# Mutations at the interface of a nanobody and a Rhodobacterales nickel transporter

The target is a nickel transporter from Rhodobacterales, or possibly one domain of it.

Target sequence: MIDWTRVAELRSEIGEDDFAEVIVLFLEEADEVIARLRLGDRTRLAHDLHFLKGSALNIGLSGLAQLCHEGERACTSGQAPLVDLDNLLACHDQSRIQFCAGLATQERQIRNSAKASSPVMSR

Starting nanobody, numbered sequentially along the chain: EVQLVESGGGQVETGGSLRLSCQASGSDFEELWLAWFRQRPGKEREFVATIIGPPPRSTYGSSVKGRFTISRDNAKSTVYLQMNSLKPEDTAVYYCYAMEGLGSSWGQGTQVTVSS

In silico complex, binder last:
Amino acid sequence: MIDWTRVAELRSEIGEDDFAEVIVLFLEEADEVIARLRLGDRTRLAHDLHFLKGSALNIGLSGLAQLCHEGERACTSGQAPLVDLDNLLACHDQSRIQFCAGLATQERQIRNSAKASSPVMSR
Amino acid sequence: EVQLVESGGGQVETGGSLRLSCQASGSDFEELWLAWFRQRPGKEREFVATIIGPPPRSTYGSSVKGRFTISRDNAKSTVYLQMNSLKPEDTAVYYCYAMEGLGSSWGQGTQVTVSS
């Protein structure tokens, strides 16, 4: 569902001070596509799935990325009407909950590690 | 594999401007997540700016907000960093960064030196 190794790599590259803003940027981008799909708009389905796959891969939403990839392939093979948007939307919603909860846990762990390093007297 | 080539670095006075360019090759440019990072003397590398889209959306590190602008030209496979109101603390090696899926690439960096 979530590639937490990818999330950690992104956090390390961006840095703690700016990570949240970058994550919000990617989530907002994904949310716009999801909103159109939730209304049943299939007019740009192949393009939307391709775009959503890229956004999901960048922030480690690996389950969503896999479903987007499968749907994109179905569109290319003339099977666009068979793409299961309900399953894709459910995967997105669950992934978003797990992702945000996991980020909150990581922030607490980072904060706790900083506190723990303070009690040890150095020479 | 994505190759990145930066240009446009140099020496400039405080308050001046520079425009950095980064040309990408070896991949579909529109699928790349693009960013600029920098490494100031004696510091760890830090985030400067990123752009995603379409429609284009960007965000900036707090130390450069309002002074720097990231942009892209898909026809030229190029991402730019316009740096205005430069300060001595902007002196750094500036790196272009690209990611596609699980692969990432860094440019070799271009030096920007801002004199008092």

All structures and binding outcomes here come from computed models of the complex, not from measurements.

## The CDR1 and CDR2 core and its edges

Round 1 combines W33L in CDR1 with I52E in CDR2. Binder Trp33 lies against target Leu10, Ile14 and Phe26, and binder Ile52 against target Leu25, Phe26 and Glu29. The variant's predicted engagement with the target fades sharply, so the starting nanobody remains the working design. The variant cannot be placed reliably on the target, which leaves its contacts unknown. A glutamate beside hydrophobic residues and the acidic target Glu29 is plausibly costly, but its effect cannot be separated from that of W33L.

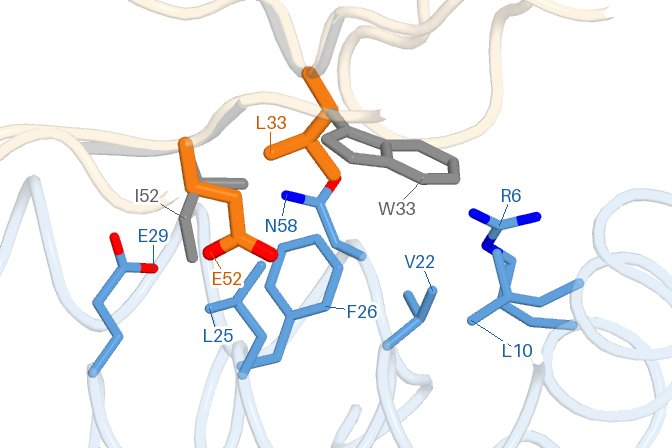
W33L and I52E, laid onto the earlier design's pose near target Leu10, Leu25, Phe26 and Glu29, with old side chains gray, new ones orange and target residues blue. Only one of the repeated predictions is pictured each time, with dashes for its possible hydrogen bonds; only those that persist from model to model count as bonds in the text.

Round 2 applies I52M alone, replacing the isoleucine that rests on target Leu25, Phe26 and Glu29. The binder's modelled hold is stronger, and I52M enters the working design. Met52 meets the same residues, while binder Phe37 loses its packing with target Ile14, and binder Tyr97 with target Glu13. The contacts do not explain the gain, although a flexible, unbranched chain may fit this helical surface better.

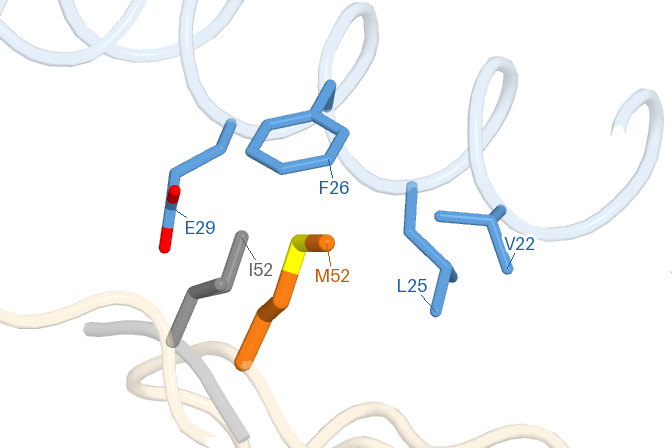
I52M with target Val22, Leu25, Phe26 and Glu29.

Round 3 pairs S58V in CDR2 with G101P in CDR3. Binder Ser58 only grazes target Leu25, and binder Gly101 lightly meets target Gly54, Leu57 and Asn58. Modelled in the complex, the variant appears to be a weaker binder, and neither mutation is kept. Val58 stays at the margin, Pro101 no longer reaches target Asn58, and binder Arg57 loses its packing with target Leu25 and a salt bridge to target Glu28. Proline may constrain CDR3 unfavorably, though either mutation could be responsible.

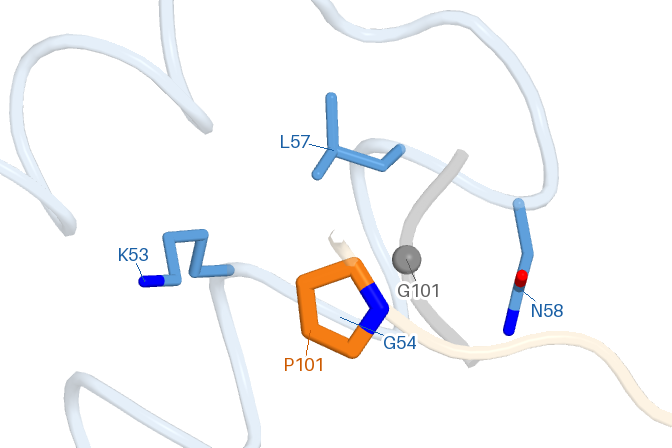
G101P with target Lys53, Gly54, Leu57 and Asn58.

Round 4 tests W33V, removing the large ring that covers target Leu10, Ile14 and Phe26. The resulting binder is predicted to grip about as firmly as the working design, which keeps Trp33. Val33 reaches only target Phe26, and binder Met99 leaves target Arg6. Meanwhile, binder Phe37, Arg57 and Tyr97 gain packing with target Ile14, Glu28 and Glu13, respectively, which may offset the loss of the ring.

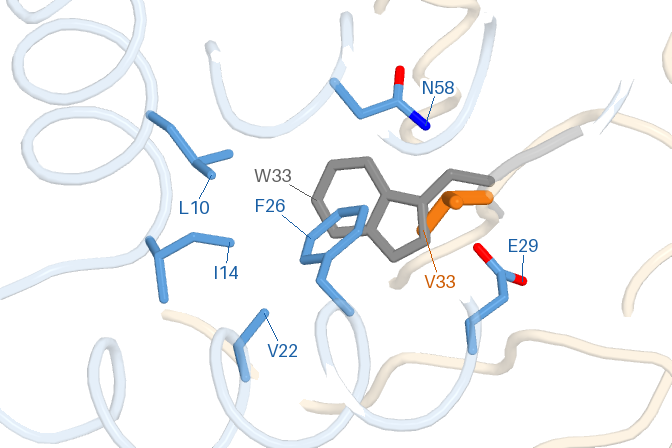
W33V with target Leu10, Ile14 and Phe26.

Round 5 introduces P54L in CDR2, where the proline makes only faint contact with target Glu32. Predicted affinity improves, and P54L joins the working design. Leu54 settles against target Glu32 and Phe51. Its longer nonpolar side chain probably fills the space between the glutamate's carbon stem and the aromatic ring, linking separate helical stretches of the target.

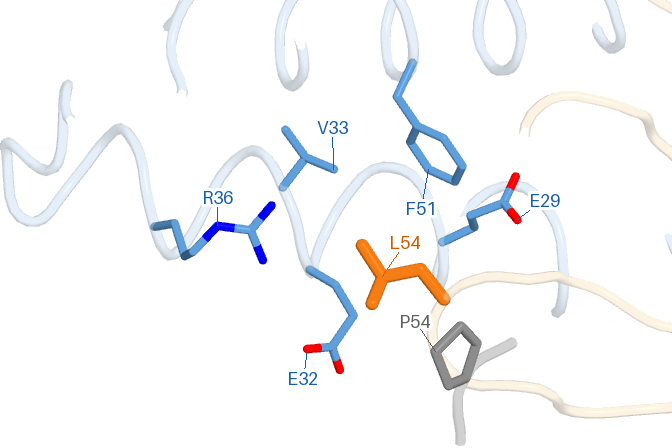
P54L with target Glu29, Glu32, Val33 and Phe51.

Round 6 makes Y97W at the base of CDR3, where the tyrosine just brushes target Glu13. Engagement is expected to fall steeply, and the mutation is dropped. The modelling gives no dependable bound arrangement, so no contacts are available to explain the loss. One possibility is that the bulkier indole does not fit the space the tyrosine occupies.

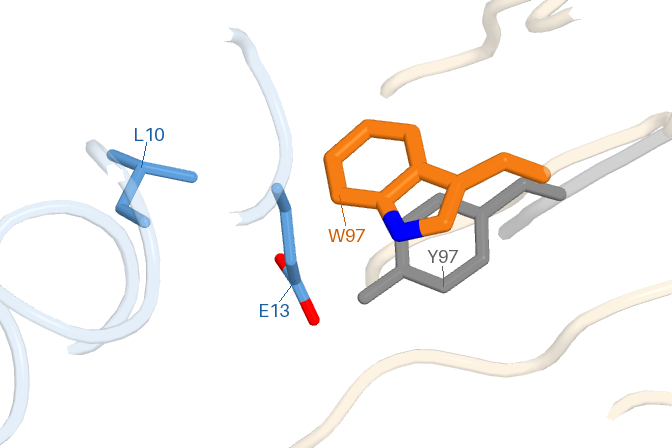
Y97W with target Leu10 and Glu13.

Round 7 combines W33V with P55G in CDR2. Binder Trp33 still covers target Leu10, Ile14 and Phe26, and binder Pro55 leans on target Glu32. The binder's computed hold is stronger, and both mutations are carried forward. Val33 retains target Phe26, while Gly55 has no lasting contact. Neighboring binder Leu54 gains packing and a backbone hydrogen bond with target Glu29, and binder Met99 moves from target Arg6 to Leu10. Binder Glu31 and Arg57 lose packing with target His50 and Leu25, respectively.

Glycine may let CDR2 turn its backbone toward the target's carboxylate. However, W33V was neutral in a design that lacked Leu54 and P55G is not tested alone, so the gain belongs to the pair.

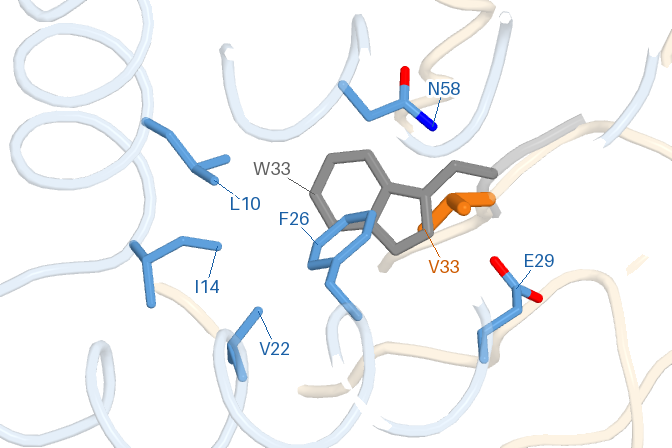
W33V with target Leu10, Ile14, Phe26 and Glu29.

## The flanks of CDR3 and CDR2

Round 8 places S104T in CDR3, where the serine is in slight contact with target Glu13. In the modelled complex, the variant seems no different as a binder, and Ser104 stays. Thr104 only skims target Arg6, which suggests that the added methyl group is too peripheral to matter.

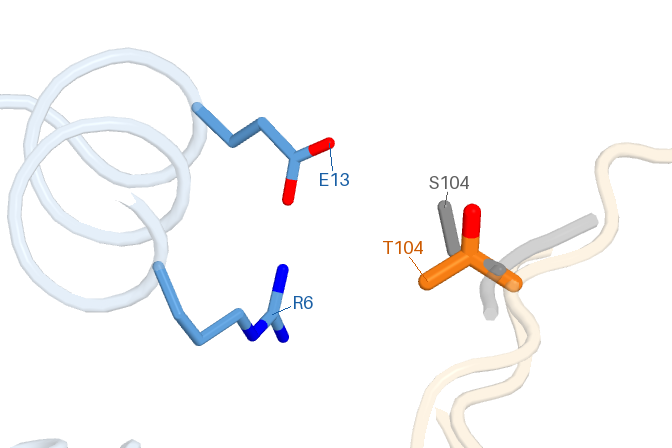
S104T with target Arg6 and Glu13.

Round 9 tests R57N in CDR2. The arginine runs along target Glu28 and Glu29 and forms a salt bridge with target Glu32. The mutation yields a binder predicted to grip less firmly, and it is set aside. Asn57 has only a glancing contact with target Leu25. Short and neutral, it probably lacks both the reach and the charge that suit this acidic stretch of helix.

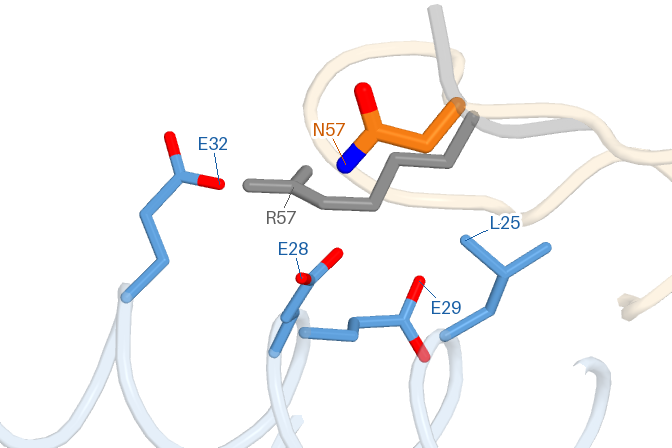
R57N with target Leu25, Glu28, Glu29 and Glu32.

Round 10 makes S58R at the next binder position, whose serine grazes target Leu25. Computed affinity is essentially unchanged, and the working design keeps Ser58. Arg58 likewise makes little contact with that leucine and forms no salt bridge. An added positive charge apparently brings little unless it reaches an acidic partner.

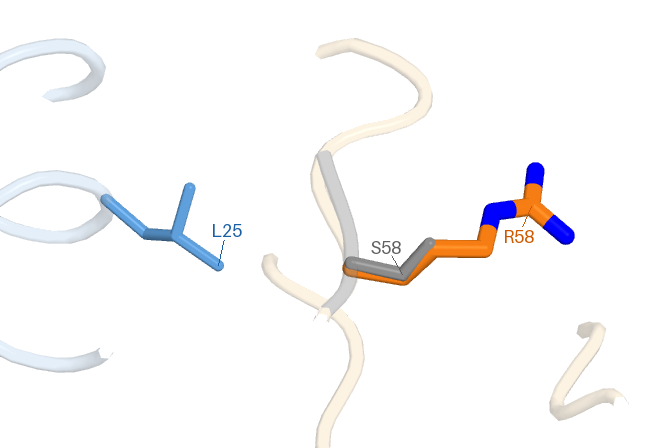
S58R with target Leu25.

## CDR3 and the charged rim

Round 11 introduces G101M in CDR3, where the glycine backbone now forms a hydrogen bond with target Asn58. Predicted engagement drops markedly, and Gly101 is retained. Met101 lies against target Lys53, Gly54 and Leu57, but the hydrogen bond disappears and binder Leu102 comes off target Leu57. The new side chain seems to displace the loop from a close fit that its own packing cannot replace.

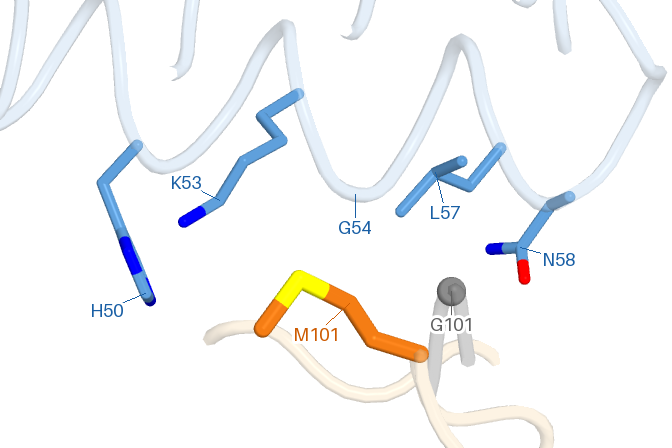
G101M with target Lys53, Gly54, Leu57 and Asn58.

Round 12 applies M99L to the CDR3 methionine that spans target Leu10, Phe26 and Asn58. The binder's modelled hold is weaker, so Met99 stays. Leu99 keeps target Phe26 and Asn58 but misses Leu10. Since both side chains are hydrophobic, the likely difference is the shorter reach and branched shape of leucine.

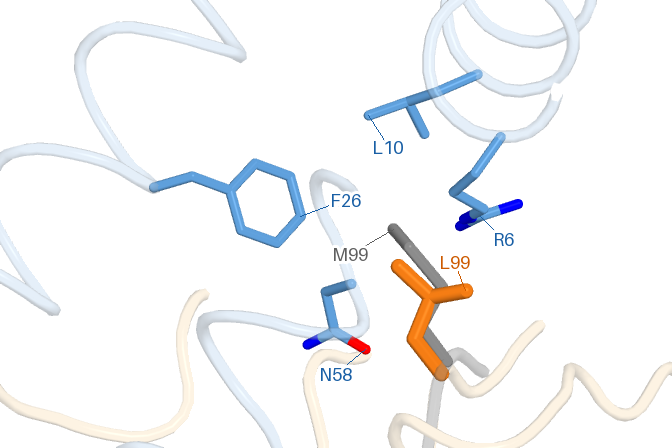
M99L with target Arg6, Leu10, Phe26 and Asn58.

Round 13 tests R57K on the arginine that lies along target Glu28 and Glu29 and pairs with Glu32. Modelled with the target, the variant appears to bind about equally well, and Arg57 remains. Lys57 rests on target Leu25 and forms its salt bridge with target Glu28 instead. Together with R57N, this suggests that a long, positive side chain matters more than which glutamate it meets.

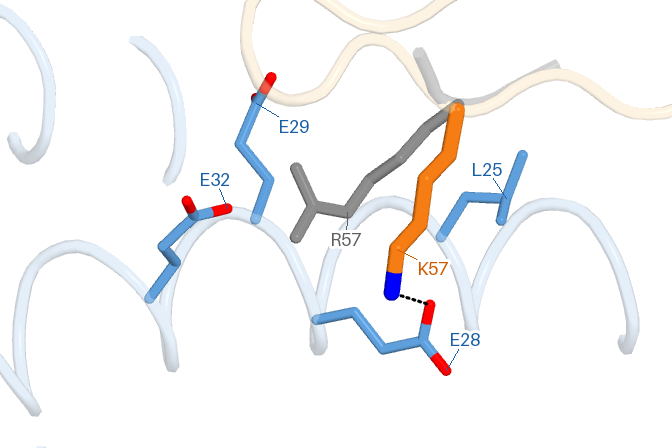
R57K with target Leu25, Glu28, Glu29 and Glu32.

Round 14 combines E31Y in CDR1 with G101R. Binder Glu31 hydrogen-bonds to target His50 and touches target Phe51, while the binder's Gly101 backbone bonds to target Asn58. The pair gives a binder expected to grip less firmly, and neither mutation is adopted. Tyr31 packs against target His47, His50 and Phe51 without the hydrogen bond. Arg101 contacts target Leu57, which binder Leu102 vacates, and brings its positive charge close to target Lys53. Repulsion and the lost hydrogen bonds could both contribute, and the share of each mutation is unresolved.

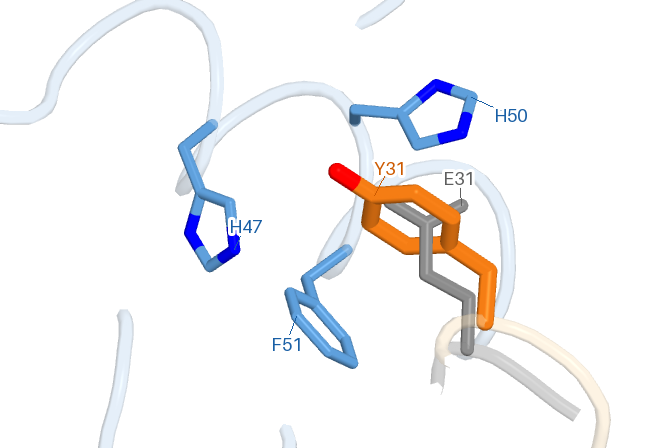
E31Y with target His47, His50 and Phe51.

Round 15 makes Y97L, replacing a tyrosine that now hydrogen-bonds to target Glu13. Predicted affinity stays about where it was, and the working design keeps Tyr97. Leu97 has no persistent target contact. Elsewhere, binder Glu31 gains packing with target His50, and binder Met99 loses it with target Asn58. The hydrogen bond appears dispensable, so the earlier loss with tryptophan more plausibly reflects bulk than the missing hydroxyl.

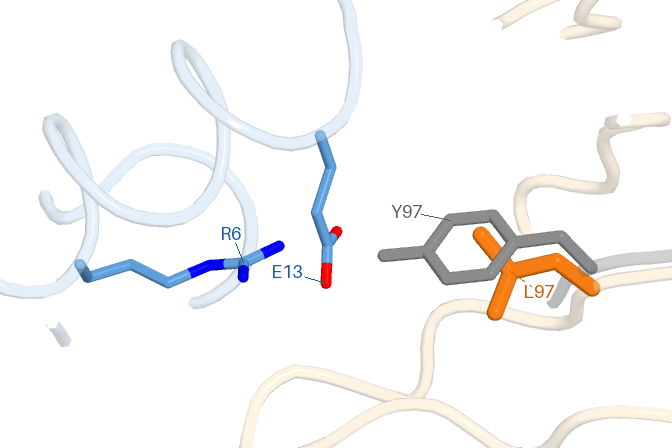
Y97L with target Arg6 and Glu13.

## CDR2 along the helix around target Leu25

Round 16 introduces M52Q where the methionine lies on target Leu25, Phe26 and Glu29. Engagement is predicted to weaken greatly, and Met52 is retained. Gln52 touches the same residues and binder Arg57 gains packing with target Leu25, so the contacts alone do not account for the drop. Glutamine resembles methionine in length, which points to the cost of burying a polar amide against leucine and phenylalanine. The round 1 result is consistent with this reading.

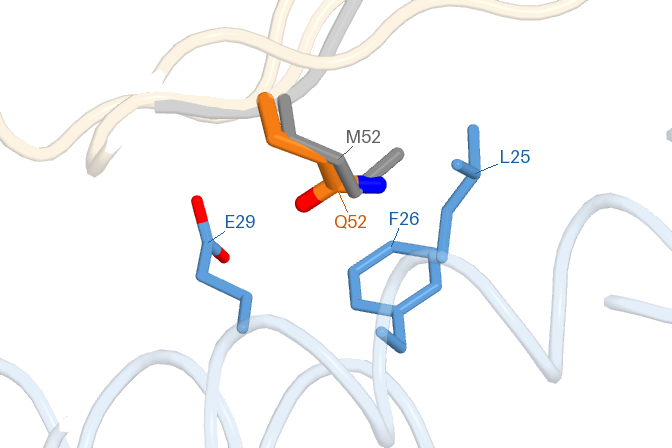
M52Q with target Leu25, Phe26 and Glu29.

Round 17 pairs T59V in CDR2 with G101S. Binder Thr59 sits on target Val22 and Leu25, and binder Gly101 makes its backbone bond to target Asn58. The binder's computed hold is much weaker, and both mutations are discarded. Val59 adds contact with target Glu21, whereas Ser101 loses the bond and merely brushes target Leu57. Binder Phe47, Leu54 and Arg57 lose packing with target Val22, Glu32 and Glu28, respectively, although Arg57 picks up target Leu25. These scattered changes suggest a shift across the interface that cannot be assigned to either mutation alone.

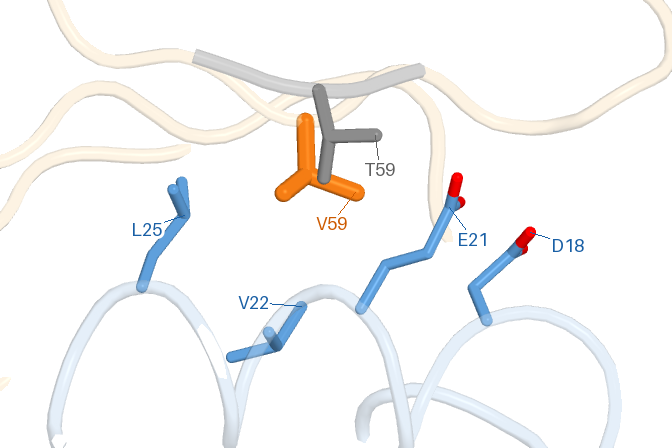
T59V with target Asp18, Glu21, Val22 and Leu25.

## The interface as a whole

The best design is the working design from round 7, which carries W33V, I52M, P54L and P55G. It is predicted to bind far better than the starting nanobody, and its interface is modelled with confidence.

Final sequence: EVQLVESGGGQVETGGSLRLSCQASGSDFEELVLAWFRQRPGKEREFVATIMGLGPRSTYGSSVKGRFTISRDNAKSTVYLQMNSLKPEDTAVYYCYAMEGLGSSWGQGTQVTVSS

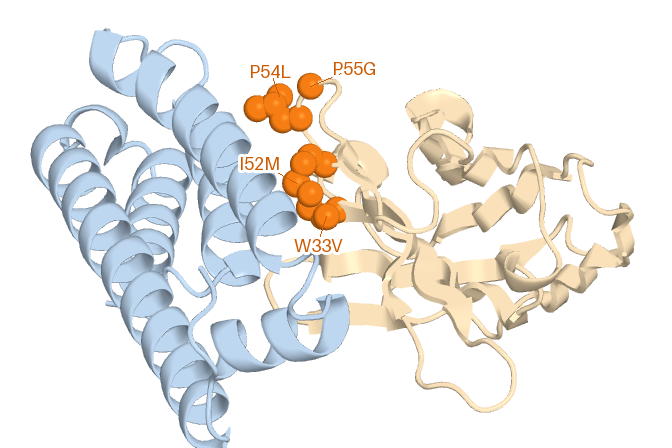
The final complex, with the target pale blue, the binder pale orange and the side chains that differ from the start shown as orange spheres.

The predictions favor a binder that covers the target's hydrophobic helical face with nonpolar side chains of suitable reach. Among the residues tried, these are methionine at binder position 52 over target Leu25 and Phe26, leucine at 54 against target Glu32 and Phe51, and methionine at 99 extending to target Leu10. Valine suffices at binder position 33 and is favored together with glycine at 55, in a design whose CDR2 backbone hydrogen-bonds to target Glu29.

Around this core, the models favor arginine or lysine at binder position 57 for target Glu28 or Glu32. They also favor glycine at 101, which appears to preserve the backbone bond to target Asn58 and the fit of binder Leu102 on target Leu57. Binder Glu31, Thr50 and Thr59 and the framework residues Phe37, Phe47 and Lys65 also contact the target, but their individual importance is untested. Binder positions 58, 97 and 104 tolerate arginine, leucine and threonine, respectively, without a clear gain.

The predictions argue against a polar residue at binder position 52, a short neutral one at 57, tryptophan at 97 and leucine at 99. They also argue against replacing Gly101, since every variant that does so fares worse, although only methionine is tested there alone.